Side-chain preferences of a nanobody designed against a Bacteroidota cytoplasmic protein

A helical glutamate stood out among the largely nonpolar residues of the site on the target, a cytoplasmic protein from Bacteroidota. All structures and outcomes described here were computed, and none was measured at the bench.

Target sequence: MNPDILKEIITTPMPYGKYKGVMIADLPSHYLEWFSTQGFPKGKLGMLLATTFEIKTNGLQEIIDNLKSLVVSD

Starting nanobody: QLQLVESGGGLVQPGGSLRLSCEASGFTVGSYVMAWYRQAPGKQRELVAFIFRTGVTLYADSVKGRFTISRDNAKNTVYLQMNSLRPEDTAIYYCAKVGPGSGGGADYYWGKGTPVTVSS

Computed backbone of the complex, before any changes:
Amino acid sequence: MNPDILKEIITTPMPYGKYKGVMIADLPSHYLEWFSTQGFPKGKLGMLLATTFEIKTNGLQEIIDNLKSLVVSD
Amino acid sequence: QLQLVESGGGLVQPGGSLRLSCEASGFTVGSYVMAWYRQAPGKQRELVAFIFRTGVTLYADSVKGRFTISRDNAKNTVYLQMNSLRPEDTAIYYCAKVGPGSGGGADYYWGKGTPVTVSS
């Protein structure tokens, strides 16, 4: 695993769908849950979505908040 | 019955290496977020590393580039490879299983810990 992939959830916009353009870290939990029931896409997008879902469902939102404080100002 | 047993700690000189192991029973490590935390005397327990179900990892800045979390699903074990050890890495190292807690936070199931001392 690339140690920088976690930063990509706050800098990668959703490339399609209802929330196109929304950063993956900001996607609503119900949308991520829908992917979990249908299957996450293959490849990097699926990894980012699934990791974001894990973060939110395990109560680890603070990780996302800390990442945003370091990166969003760019 | 859930159990996490850490091993591999000990006394090591600065610049040395140790590999910690965390063997789990009662659940499959690959099905959960797993973590290493550490606690130095007189300090709060602090995050060292996460490994997510996806295999994505996260490290505290103080250990990034020196420590590597990994897992072996066949042995149901999580590892922490610690290189270039420094005296400030001295702590009791705890393995944890992470799950959702009540009220929107995380819930941790902690191992017993394994002590690491880095000293000349």

Numbering ran sequentially along each chain, without an antibody scheme. Initially, binder V33, F52 and R53 surrounded the glutamate, target E54. The binder's CDR2 loop covered a helical surface including target I5, L6, M47, T51 and I63, while CDR3 met target N58, G59 and L60. In each round, a script mutated the incumbent, the best design so far.

Round 1 tested V98S in CDR3, where the valine had rested against target L60. The variant ranked far worse than the starting design. It could not be placed confidently on the target, which suggested that a small polar serine was a poor substitute for valine's hydrophobic contact.

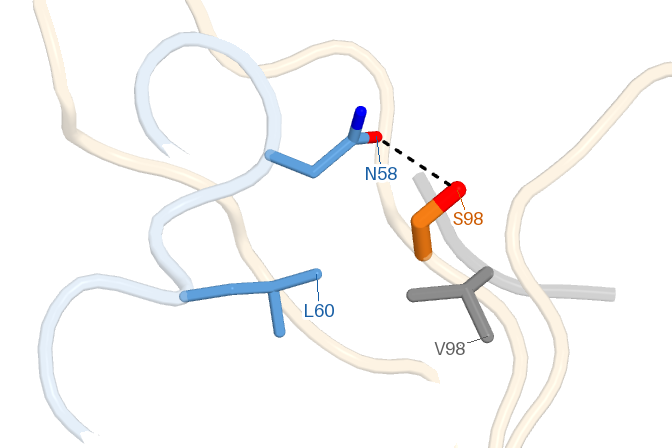
Binder V98S with target N58 and L60; close-ups show the old side chain in gray, the new one in orange and target residues in blue. These views use one predicted model apiece and draw its polar contacts as dashes; the description keeps to bonds found in a majority of the models.

Round 2 introduced V56L at a CDR2 valine that touched target I5, L6, M47 and T51. Predicted affinity rose, and the variant became the incumbent. Leucine contacted target I5, M47 and T51 but not L6. With no new partner, the longer side chain may simply have fitted this nonpolar patch more closely.

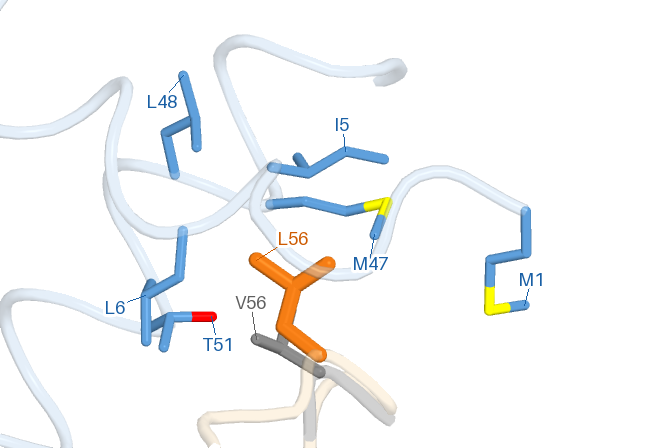
Binder V56L with target M1, I5, L6, M47, L48 and T51.

In round 3, V33H replaced the CDR1 valine lying against target E54. The mutation was predicted to be severely damaging. No reliable binding arrangement emerged, possibly because the imidazole ring was too bulky for the space beside the glutamate.

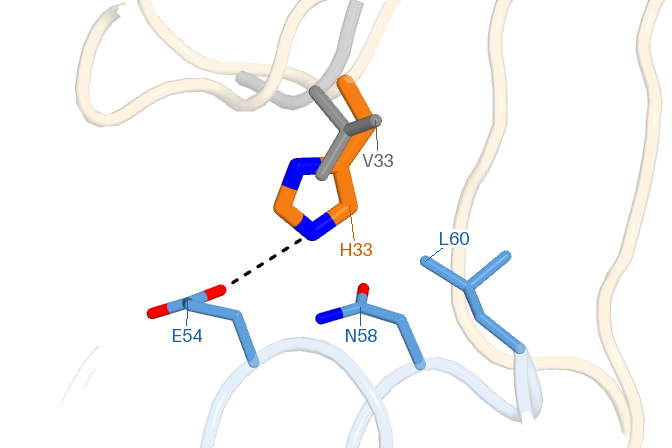
Binder V33H with target E54, N58 and L60.

Round 4 combined R53T in CDR2 with G105K in CDR3. The arginine had lain against target E54 and hydrogen-bonded to it through the binder backbone, while the glycine had only grazed target N58 and G59. The double mutant was a better predicted binder, and both mutations were carried forward. Threonine kept the arginine's contacts and added a hydrogen bond to target E54, whereas lysine remained peripheral. That bond was a plausible cause, but neither mutation was tested alone.

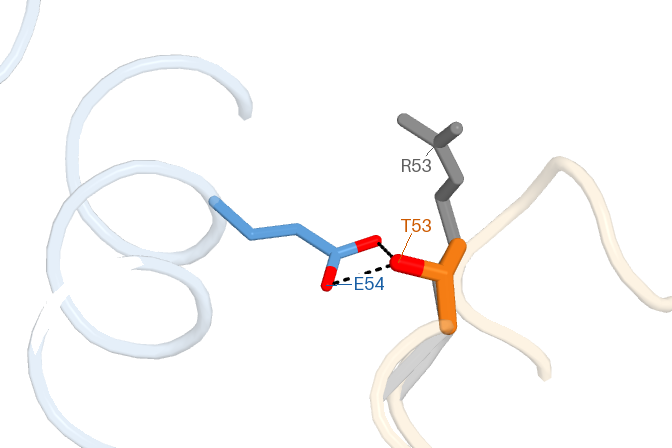
Binder R53T with target E54.

Round 5 made G99N at a CDR3 glycine in marginal contact with target N58. Predicted affinity fell. Asparagine engaged the target no more closely, and contact with target N58 passed from binder P100 to V98. Replacing the flexible glycine may have shifted the loop.

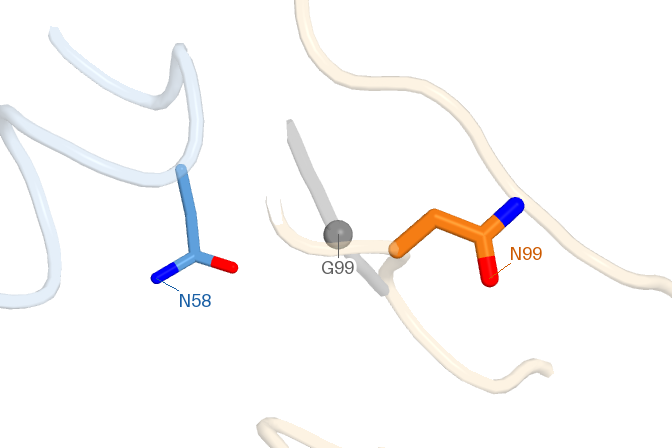
Binder G99N with target N58.

In round 6, P100S removed the CDR3 proline that leaned on target N58. This design was inferior to the incumbent by the score. Serine merely brushed target T57 and N58, so the cost probably reflected the loss of the ring's packing or its restraint on the backbone.

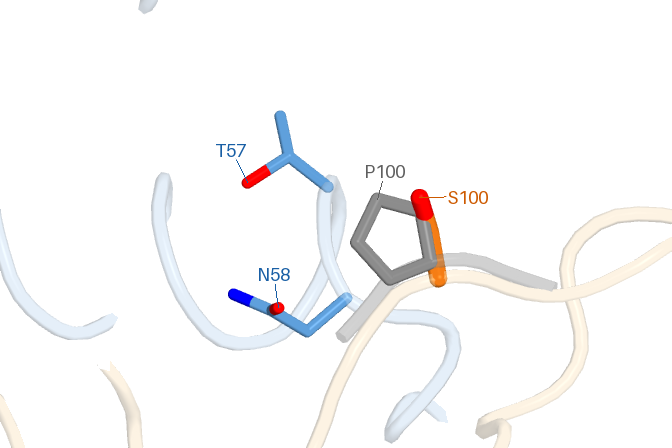
Binder P100S with target T57 and N58.

Round 7 paired G55I with L56Q in CDR2. The glycine had no consistent partner, while the leucine covered target I5, M47 and T51. The result was a much poorer predicted binder. Isoleucine found no partner either, and glutamine retained only target M47. Binder F52, T54 and L58 also lost their packing against target L6, T51 and I63, respectively. A polar amide on a nonpolar patch, a loop distorted by losing glycine, or both could have been responsible.

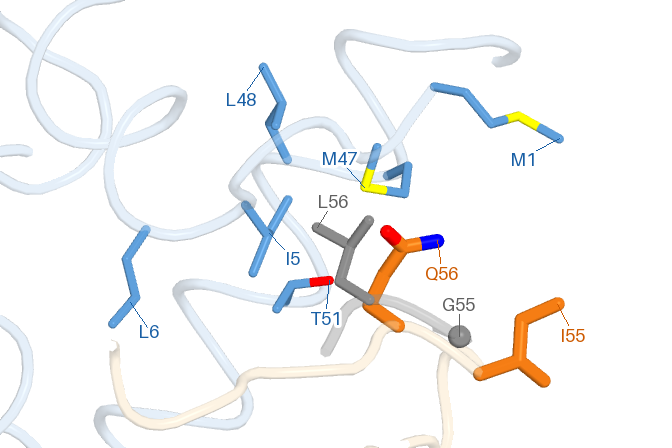
Binder L56Q and G55I with target M1, I5, L6, M47, L48 and T51.

Round 8 tested K105H, exchanging the CDR3 lysine that skimmed target N58 and G59. The variant ranked worse. Histidine made the same faint contacts, which left the difference unexplained.

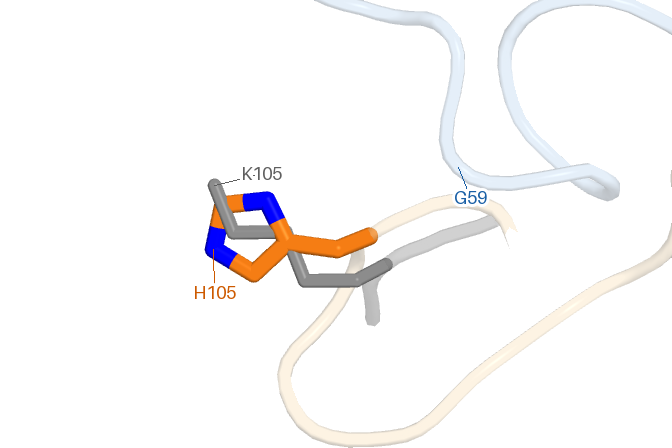
Binder K105H with target G59.

Round 9 brought together G55L and G104K. The CDR2 glycine lacked a lasting contact, and the CDR3 glycine only just reached target G59. Predicted affinity fell sharply. Neither new side chain gained a partner, and binder P100 lost its packing with target N58. Either loop may have needed glycine's conformational freedom, but the two effects could not be separated.

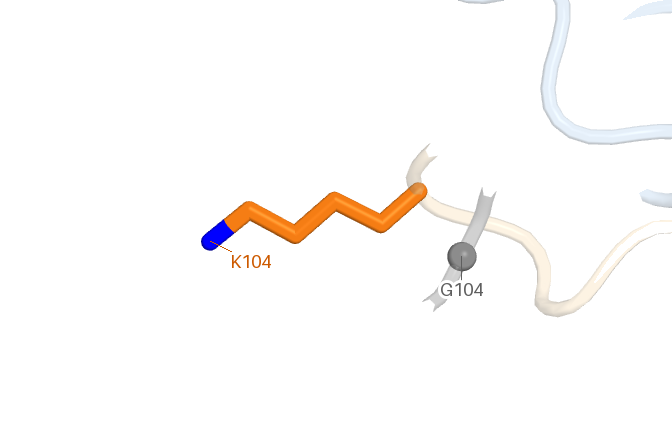
Binder G104K, with no target residue near enough to be drawn.

In round 10, A106S altered a CDR3 alanine that sat against target L60 and shared a backbone-to-backbone hydrogen bond with target G59. The design was far inferior by the score. Serine hydrogen-bonded to the backbone of target N58 and G59, but both original interactions disappeared, as did the contacts of binder F52 with target L6 and binder P100 with target N58. The new polar bonds apparently did not repay the disturbed packing.

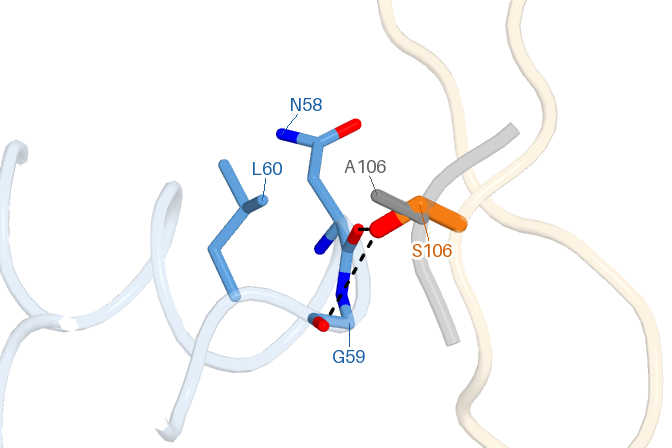
Binder A106S with target N58, G59 and L60.

Round 11 introduced T54S in CDR2, where threonine nestled against target A50 and T51 and hydrogen-bonded to the latter. The mutation was predicted to be damaging. Serine preserved the hydrogen bond but lost the packing, implying that threonine's methyl group contributed alongside its hydroxyl.

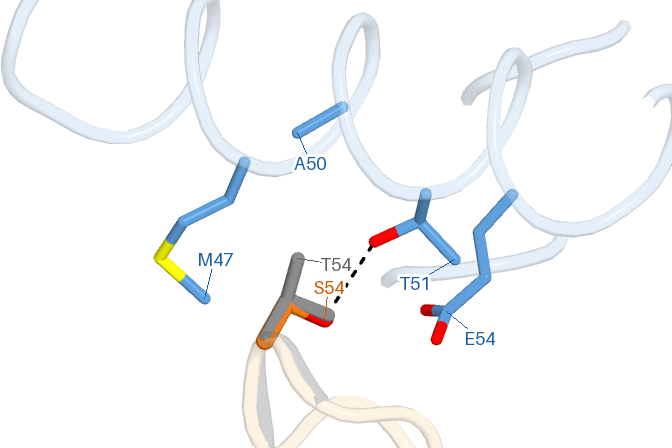
Binder T54S with target M47, A50, T51 and E54.

Round 12 made G55R at the CDR2 glycine with no regular target contact. The variant was a poorer predicted binder. Arginine formed no steady contact either, so the interface offered no explanation, although a backbone preference for glycine would fit all the variants tried here.

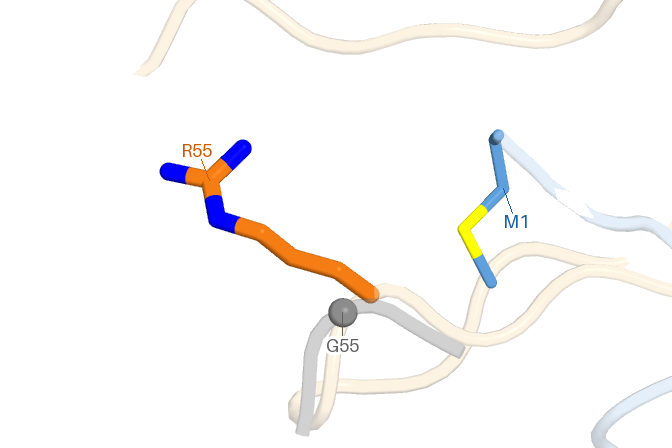
Binder G55R with target M1.

Round 13 combined the reversion L56V with G99E. The binder's leucine had touched target I5, M47 and T51, and its glycine had grazed target N58. The pair ranked worse than the incumbent. Valine traded target I5 for L6, glutamate stayed marginal, and binder F52 lost target L6. A like-charge approach between binder K64 and target K7 also vanished, without rescuing the design. Rounds 2 and 5 suggested that both mutations could have contributed.

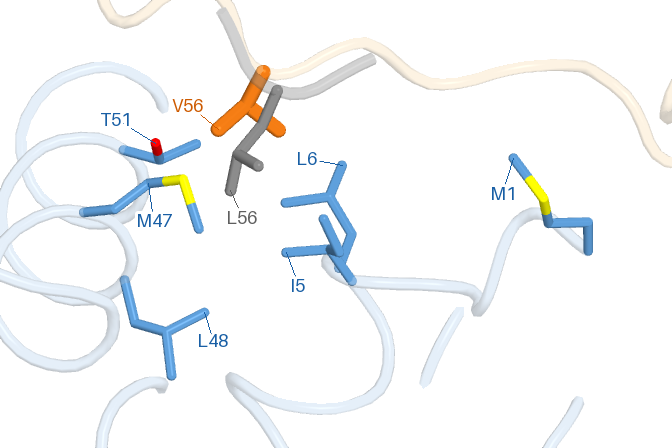
Binder L56V with target M1, I5, L6, M47, L48 and T51.

In round 14, K105Y replaced the binder lysine at the fringe of target N58 and G59. Predicted affinity fell. Tyrosine touched the same residues just as lightly. As with histidine, lost charge or flexibility may have mattered, but the contacts did not show why.

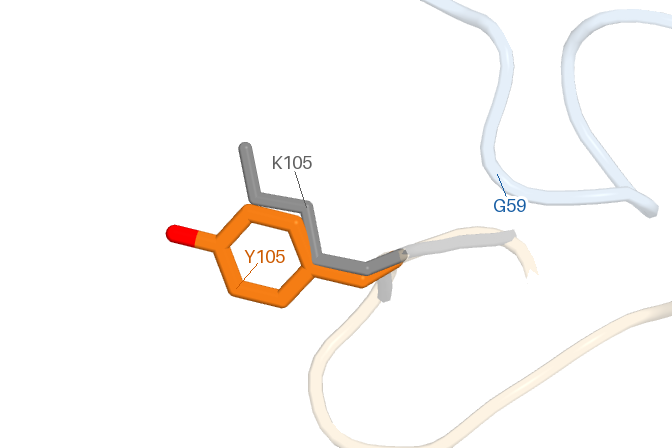
Binder K105Y with target G59.

Round 15 joined V33K in CDR1 with F52L in CDR2. The valine had contacted target E54, and the phenylalanine had spanned target L6, T51, E54 and I55. Together the mutations were predicted to be highly damaging. No confident complex was obtained, despite lysine's potential to pair with glutamate. Crowding at binder position 33 would agree with round 3, although removing the broad aromatic ring could equally have been the cause.

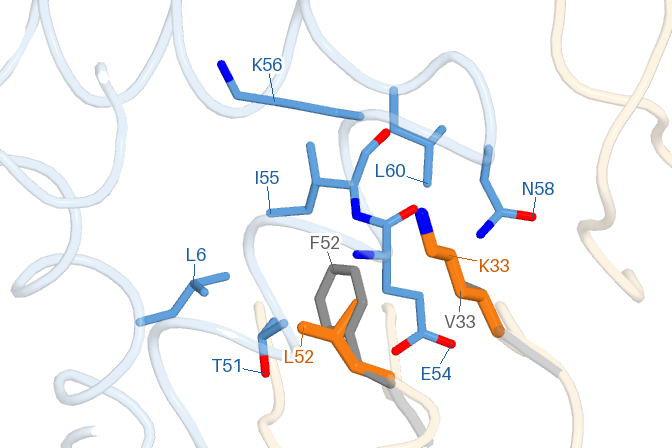
Binder F52L and V33K, overlaid on the earlier design's pose, with target L6, T51, E54, I55, K56, N58 and L60.

Round 16 tested L58Y at a CDR2 leucine that bridged target L6 and I63. The mutation was predicted to be advantageous and was retained. Tyrosine kept both partners, reached target L67 and hydrogen-bonded to target N66. In CDR3, P100 lost its packing with target N58, and A106 lost its interactions with target G59 and L60. The larger ring and its hydroxyl presumably outweighed those losses.

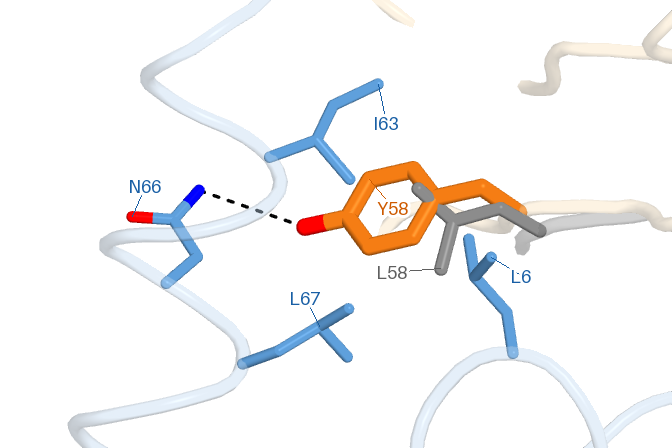
Binder L58Y with target L6, I63, N66 and L67.

The best design overall carried R53T, V56L, L58Y and G105K. It ranked far better than the starting nanobody, and its interface was predicted with confidence.

Final nanobody: QLQLVESGGGLVQPGGSLRLSCEASGFTVGSYVMAWYRQAPGKQRELVAFIFTTGLTYYADSVKGRFTISRDNAKNTVYLQMNSLRPEDTAIYYCAKVGPGSGGKADYYWGKGTPVTVSS

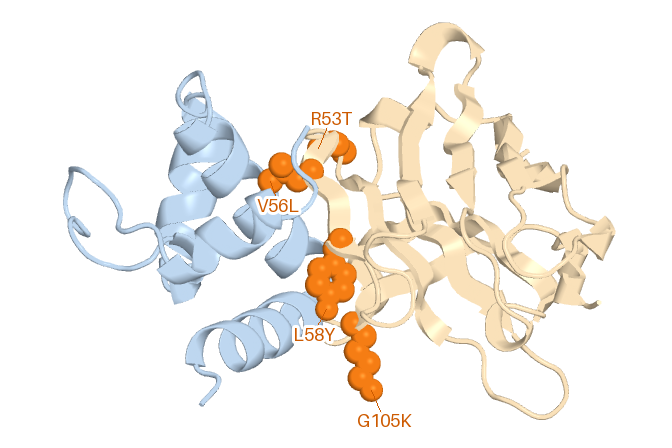
The whole final complex, with the target in pale blue, the binder in pale orange and side chains that differ from the start as orange spheres.

The predictions favored a binder whose CDR2 laid hydrophobic side chains across the target's helices. In the final model, binder F50 met target L60 and I63, binder F52 covered target T51, E54, I55 and I63, and binder L56 lay among target M1, I5, L6, M47 and T51. Hydroxyl groups were favored where they came with packing: binder T53 at target E54, binder T54 at target A50 and T51, and binder Y58 at target N66 and L67. Outside CDR2, compact nonpolar valines suited binder positions 33 and 98, against target E54 and L60, respectively.

The predictions disfavored bulky polar residues at binder position 33 and serine in place of binder T54, V98, P100 or A106. Designs that replaced binder G55, G99 or G104 all ranked worse, although G104 was changed only in combination, and lysine outranked histidine and tyrosine at binder position 105. Overall, they favored extending nonpolar contact and adding hydrogen bonds without sacrificing a residue's own packing, while leaving those loop glycines in place.